Engineer: The target is a DUF1425 domain-containing protein from Acidobacteriota, possibly a single domain of it: MQFQKAAALFLLLIALAGCRSRYIATTITNDTASPVSVVQVDYPSASFGTQSLAPGQTFSYRFKIQGSGLVKMTWLTADRKEMHANGPTLSEGQEGQLAIHLRANADPTFAFTSINGR

The starting design is a 67-residue minibinder: SIEKIGELLLEEVRKKNPDLLDPKIVIFPSEKPGYYAVVIFYIDPEDDGFKTARFLVPESEVALVPN

Predicted starting complex, target first:
Amino acid sequence: MQFQKAAALFLLLIALAGCRSRYIATTITNDTASPVSVVQVDYPSASFGTQSLAPGQTFSYRFKIQGSGLVKMTWLTADRKEMHANGPTLSEGQEGQLAIHLRANADPTFAFTSINGR
Amino acid sequence: SIEKIGELLLEEVRKKNPDLLDPKIVIFPSEKPGYYAVVIFYIDPEDDGFKTARFLVPESEVALVPN
């Protein structure tokens, strides 16, 4: 009784852990020499962000994408100028890594690598 | 005041996210002329944390809301 029930519970826990691998792991790195603030990333089902991001600092966030659509980003420069950028279009259920780099005097880079080998 | 509007907007966010934690209200002039931007940062304990909600508030509406 004990070992059969423990084995079934253990197998169930392994299955649940497998279902959680469907995240998009996002990093935002400030590759500029100046701090930025009010950093927001909008994806189709919600948004996330941080109040500040110092030069060289990386902010990390994991999300599940529900729905399909464009990733959008906003932030304030050190001189309080509001900036906008469009990232990739993502589809529901995608998994992988989204690396975002803020750059001086250039649009941010967005690099999405799917779980299927990128 | 824009601060009072920020508090009212936070309450709207709480209605949609009743278990939110550690909210912060950030207000700044929007790039769109005649508007304030109000951004609410909060922690969602059911997710991996740091969520935001963004609102544009016309300056004319600010004058109608007392402290």

Where do they meet?

Analyst: Mostly along the target's strands. Binder Phe50 pairs backbones with target Gly49, and binder Phe41 covers target Val38, Gly49, Thr50 and Gln51. Binder Phe28 rests against target Val38, Leu76 and Glu82. All structures and binding outcomes here are computed, not measured.

Engineer: Taking the start as the running best, what does swapping binder Phe41 to Val do?

Analyst: It is predicted to diminish binding. The ring on the binder's second strand spans target Val38 through to Gln51, whereas this candidate has no reliable placement. Valine is probably too short to cover that patch.

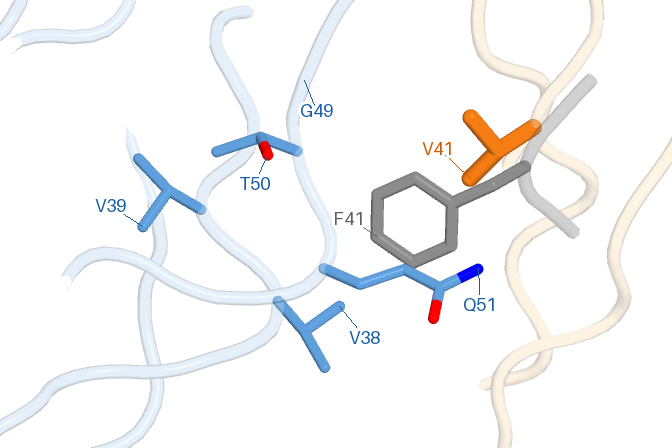
Binder Phe41 to Val, with the old side chain gray, the new one orange, and target residues including Val38, Gly49 and Gln51 blue. Only one of the repeated predictions is pictured each time, with dashes for its possible hydrogen bonds; a bond that most other predictions lack is treated as absent in the text.

Engineer: What about binder Pro29 to Ile with Gly49 to Met?

Analyst: Predicted binding diminishes. Binder Pro29 has no stable contact, and binder Gly49 only grazes target Tyr61. Methionine might crowd that spot, but the candidate's pose is uncertain and neither swap is isolated.

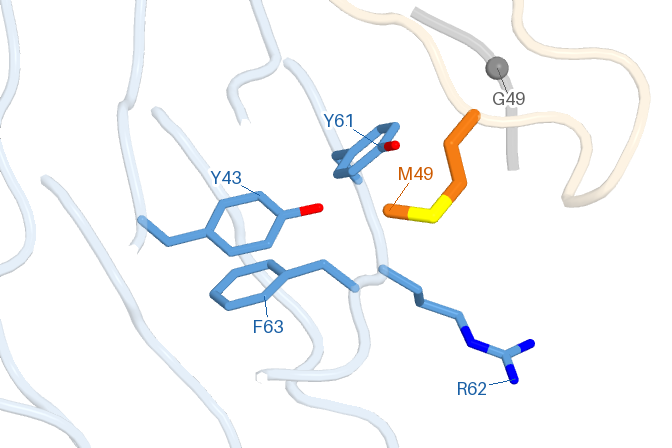
Binder Gly49 to Met, overlaid on the earlier pose near target Tyr61, Arg62 and Phe63.

Engineer: And binder Phe41 to Val together with Ala53 to Lys?

Analyst: The pair is expected to diminish binding, and no dependable pose emerges. Binder Ala53 originally just brushes target Ser47. Valine is already unfavorable alone, so all we learn about lysine is that it does not rescue it.

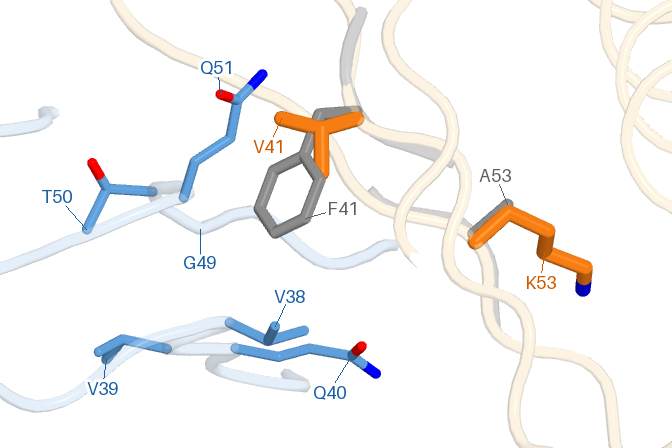
Binder Phe41 to Val and Ala53 to Lys, with target Val38, Gln40 and Gln51.

Engineer: Suppose the binder takes Phe41 to Trp and Arg54 to Asn.

Analyst: That is predicted to diminish binding, leaving the placement unresolved. Asparagine lacks the charge behind binder Arg54's salt bridge to target Glu82, while tryptophan may be too bulky beside target Val38. Either could be responsible.

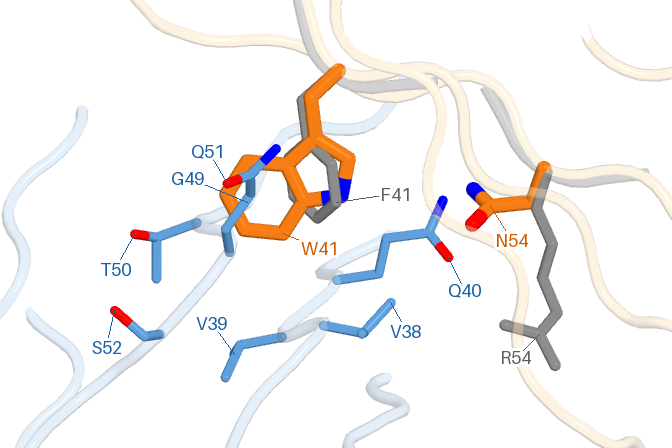
Binder Phe41 to Trp and Arg54 to Asn, overlaid on the earlier pose near target Val38, Gln40 and Gln51.

Engineer: How does binder Thr52 to Ile with Arg54 to Tyr fare?

Analyst: Modelled binding diminishes. On the binder's third strand, Thr52 hydrogen-bonds to target Ser47 and Arg54 pairs with target Glu82. The swaps remove threonine's hydroxyl and arginine's charge, plausibly a cost, though there is no trustworthy pose to confirm it.

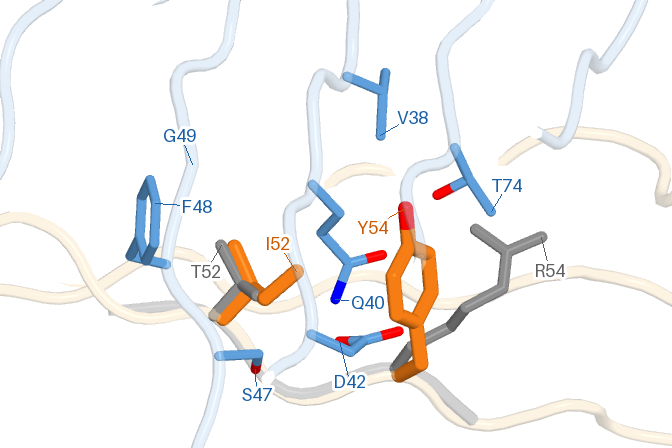
Binder Thr52 to Ile and Arg54 to Tyr, overlaid on the earlier pose near target Gln40, Ser47 and Phe48.

Engineer: What happens with binder Phe28 to Ile and Lys51 to Val?

Analyst: They are predicted to diminish binding, with no settled position on the target. Binder Phe28 reaches target Val38 and Leu76, and binder Lys51 lies against target Tyr61 and hydrogen-bonds to it. Shorter, branched side chains may reach neither patch.

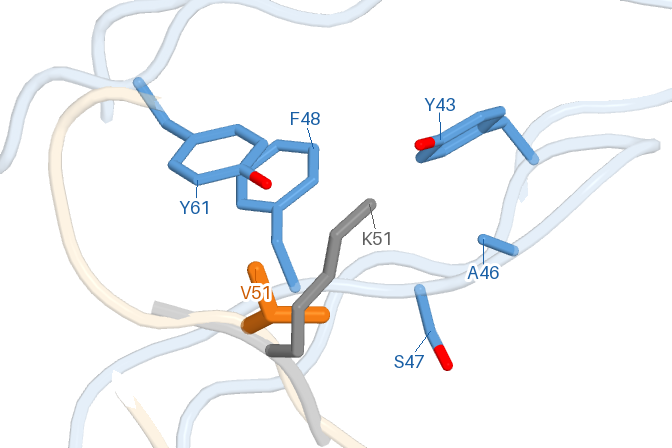
Binder Lys51 to Val, with target Ser47, Phe48 and Tyr61.

Engineer: And binder Arg54 to Ser by itself?

Analyst: Computed binding diminishes. Arginine leans on target Gln40 and forms the salt bridge with target Glu82, while the serine candidate cannot be placed reliably. This single swap suggests that arginine's reach or charge matters in the starting design.

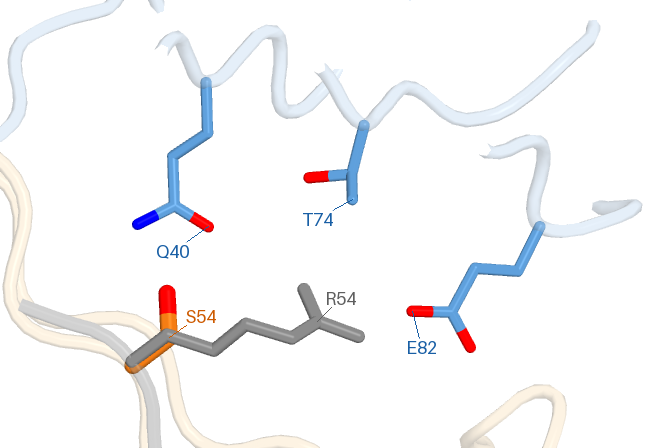
Binder Arg54 to Ser, overlaid on the earlier pose near target Gln40, Thr74 and Glu82.

Engineer: What about binder Phe41 to Asn with Phe50 to Leu?

Analyst: The prediction is diminished binding, again without a clear pose. The binder gives up the ring covering target Val38 and the ring touching target Phe59. Small, polar asparagine seems a poor cover for valine, but the effects cannot be separated.

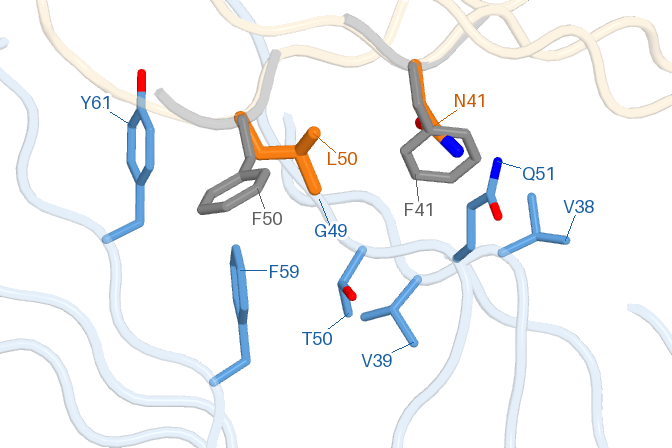
Binder Phe50 to Leu and Phe41 to Asn, overlaid on the earlier pose near target Val38, Gly49 and Phe59.

Engineer: Suppose the swaps are binder Phe50 to Trp and Lys51 to Tyr.

Analyst: These are expected to diminish binding. The original residues pair with target Gly49 and contact target Tyr61, respectively. Large neighboring rings might disturb the strand pairing, although the new arrangement is too uncertain to tell.

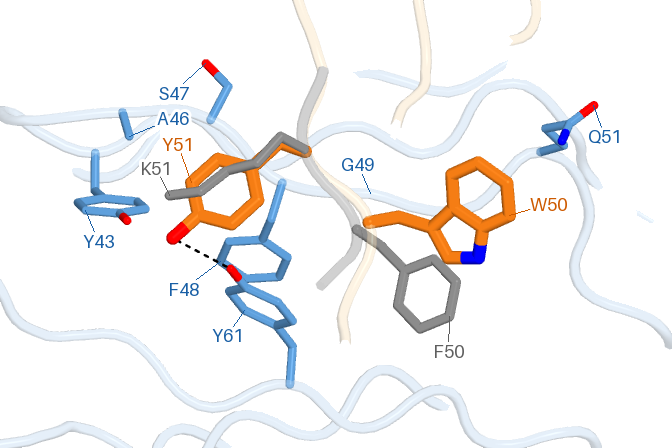
Binder Lys51 to Tyr and Phe50 to Trp, with target Phe48, Gly49 and Tyr61.

Engineer: What does binder Phe28 to Tyr do?

Analyst: It is predicted to boost binding greatly, making this candidate the running best. The ring, on the binder's first strand, still rests on target Val38, Leu76 and Glu82, and now also hydrogen-bonds to that glutamate. Tyrosine probably suits a greasy patch bordered by an acid because it offers both a ring and a hydroxyl.

Elsewhere, binder Val26 gains contact with target Val38, while binder Thr52 loses its contact with target Gln40 and some hydrogen bonding to target Ser47.

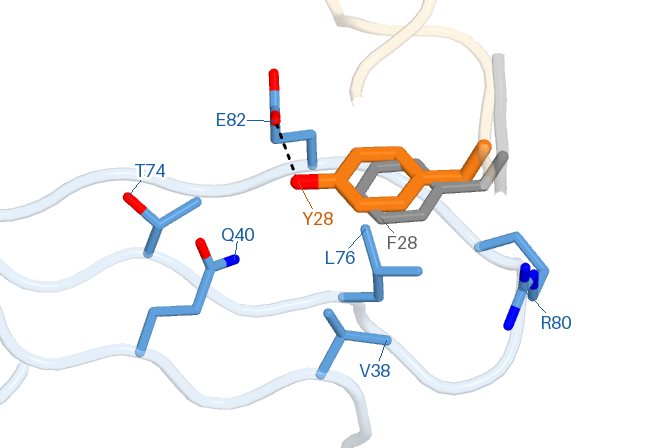
Binder Phe28 to Tyr, with target Val38, Gln40, Leu76 and Glu82.

Engineer: With Tyr28 carried forward, what about binder Phe41 to Ile?

Analyst: Predicted binding diminishes sharply. Isoleucine keeps target Gln51 but loses target Val38, Gly49 and Thr50. Binder Tyr28 also leaves target Val38, and binder Thr52 loses its backbone pairing with target Ser47. New contacts, including a hydrogen bond from binder Ile27's backbone to target Arg80, apparently cannot compensate. As with valine, branching close to the backbone may fit poorly here.

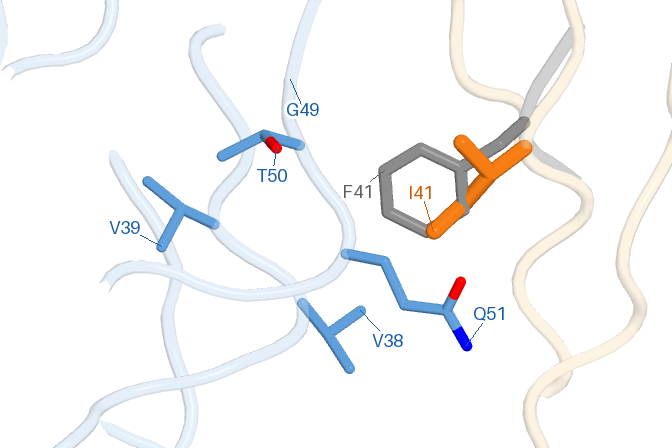
Binder Phe41 to Ile, with target Val38, Gly49, Thr50 and Gln51.

Engineer: And binder Lys24 to Asp?

Analyst: Predicted binding is essentially unchanged, so the running best keeps lysine. This first-strand position trades packing against target Gln51 for a hydrogen bond to it, and binder Arg54 picks up contact with target Gln40. The uncharged Gln51 seems to accept either partner.

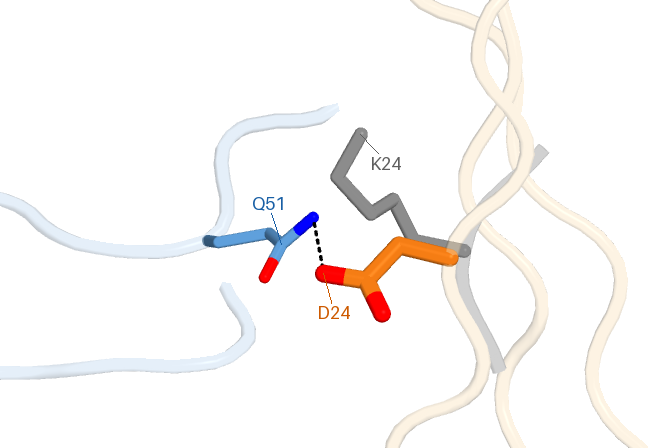
Binder Lys24 to Asp, with target Gln51.

Engineer: How does binder Phe41 to Val with Phe50 to Trp fare?

Analyst: It is predicted to diminish binding greatly. The running best covers target Val38 and pairs with target Gly49 through these positions, but this candidate finds no convincing pose. Valine's earlier result makes it a suspect, without clearing tryptophan.

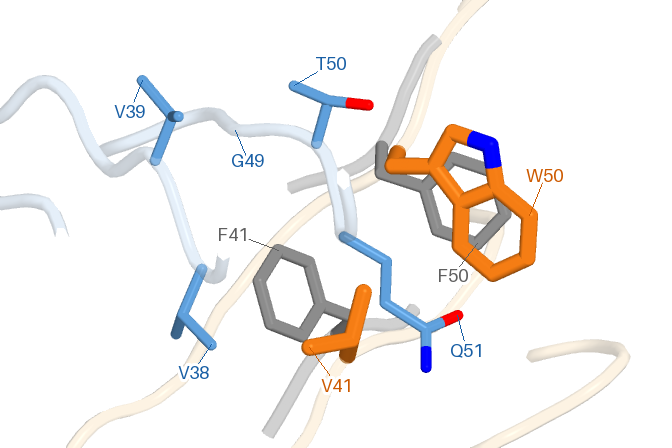
Binder Phe50 to Trp and Phe41 to Val, with target Val38, Gly49 and Gln51.

Engineer: What about binder Ala37 to Phe and Phe50 to Ile?

Analyst: Modelled binding diminishes steeply. Binder Ile50 keeps the backbone bond to target Gly49, while Phe37, on the binder's second strand, presses against target Glu82, which alanine hardly reaches. Binder Ser30 loses its hydrogen bond to that glutamate, and binder Val26 shifts from target Val38 to Gln51. The new ring may disrupt the polar contacts around the acid, though isoleucine could contribute.

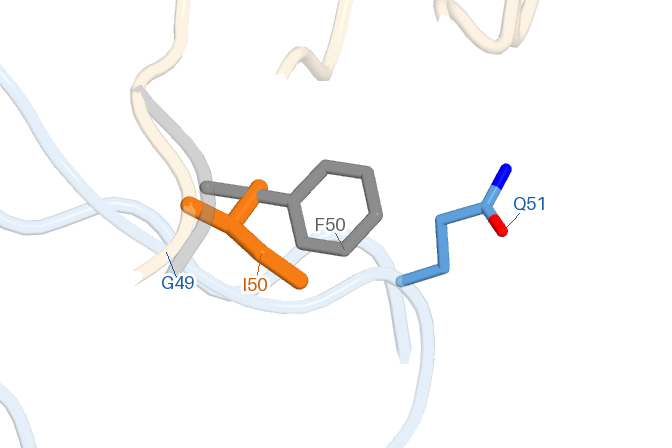
Binder Phe50 to Ile, with target Gly49 and Gln51.

Engineer: Suppose the binder takes Pro29 to Arg and Phe50 to Ser.

Analyst: Together they are predicted to boost binding, and both enter the running best. Binder Arg29, like the proline, makes no lasting target contact, and binder Ser50 keeps the backbone bond to target Gly49. That pairing evidently needs no ring, but the contacts do not explain the gain.

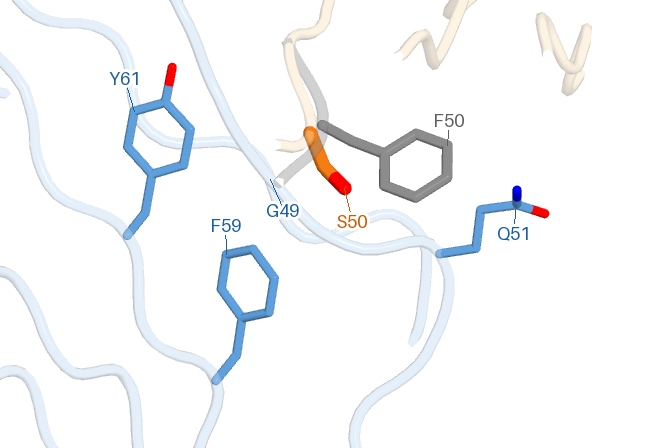
Binder Phe50 to Ser, with target Gly49, Phe59 and Tyr61.

Engineer: What happens with binder Glu31 to Asp and Phe41 to Leu?

Analyst: Computed binding holds about level, and neither swap is kept. In the binder's loop, Asp31 still hydrogen-bonds to target His84 but no longer packs against it, and still puts negative charge near target Glu82. Binder Leu41 retains target Thr50 and Gln51 while losing Val38 and Gly49, and binder Ile27 gains a backbone hydrogen bond to target Arg80. Leucine branches farther out than valine or isoleucine, which may make it tolerable, though the accompanying swap clouds the comparison.

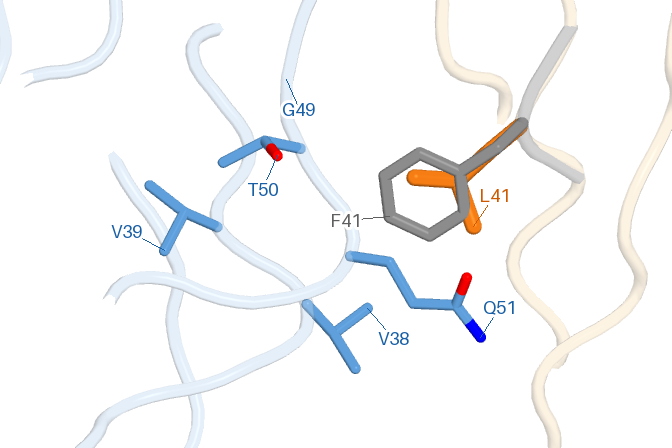
Binder Phe41 to Leu, with target Val38, Thr50 and Gln51.

Engineer: And binder Ser30 to His?

Analyst: That swap is expected to diminish binding. Histidine hydrogen-bonds to target Glu82 as serine does, but neighboring binder Glu31 loses its backbone bond and packing there. Binder Tyr28 also loses a hydrogen bond to target Gln40, although binder Thr52 gains contact with that glutamine. The larger side chain probably displaces the loop.

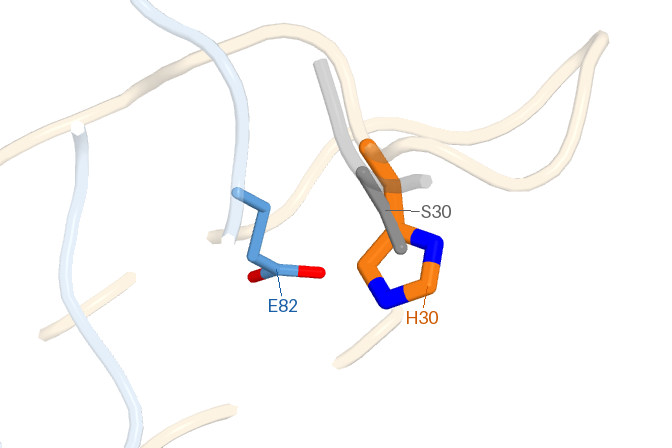
Binder Ser30 to His, with target Glu82.

Engineer: What about binder Glu31 to Ser with Asp48 to Gly?

Analyst: The pair is predicted to boost binding and becomes the running best. Binder Ser31 gives up packing against target His84 but keeps the hydrogen bond to it, along with the backbone bond to target Glu82. It also replaces a like-charge encounter with that glutamate by a further hydrogen bond.

Binder position 48 has no persistent contact before or after, while binder Ser50 adds a hydrogen bond to target Gly49's backbone. Relieved repulsion is a plausible cause, but neither swap appears alone.

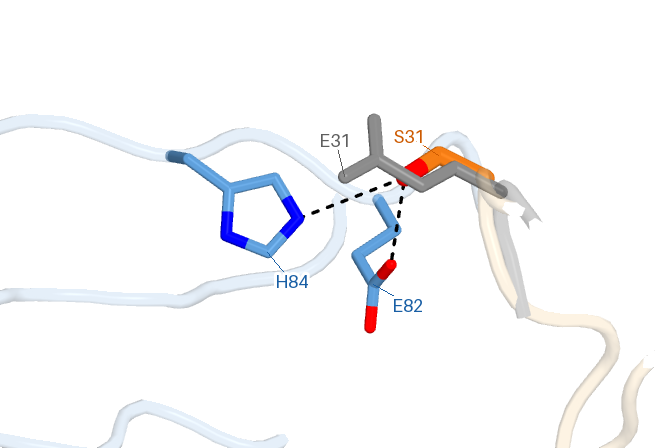
Binder Glu31 to Ser, with target Glu82 and His84.

Engineer: Which candidate ranks highest overall?

Analyst: That one, with predicted binding far above the start. It carries binder Phe28 to Tyr, Pro29 to Arg, Glu31 to Ser, Asp48 to Gly and Phe50 to Ser: SIEKIGELLLEEVRKKNPDLLDPKIVIYRSSKPGYYAVVIFYIDPEDGGSKTARFLVPESEVALVPN

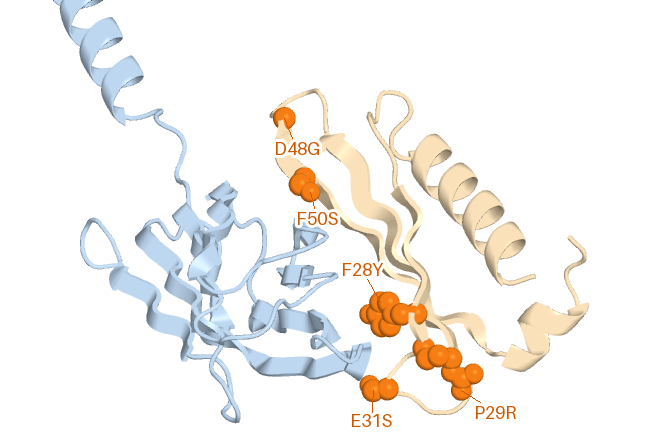
The whole final complex, with the target pale blue, the binder pale orange and side chains that differ from the start as orange spheres.

Engineer: So what does this target want from a binder?

Analyst: The predictions favor aromatic cover around target Val38. Tyrosine at binder position 28 has the clearest support, combining that cover with hydrogen bonds to target Gln40 and Glu82. At binder position 41 they favor phenylalanine, possibly tolerate leucine, and disfavor valine and isoleucine. Binder Val26 and Val39 complete the nonpolar patch.

Near target Glu82 and His84, they favor small, neutral hydrogen-bonding residues, such as serine at binder positions 30 and 31. Extra bulk at 30 looks worth avoiding, as, less certainly, do an acid at 31 and a ring at 37.

Along the binder's third strand, the favored design pairs Ser50 and Thr52 with the backbones of target Gly49 and Ser47, and lays binder Lys51 against target Tyr61. Tryptophan at binder position 50 appears only in unfavorable pairs. The predictions also favor keeping binder Arg54, though that evidence comes from the starting design, and its salt bridge is absent from the final interface.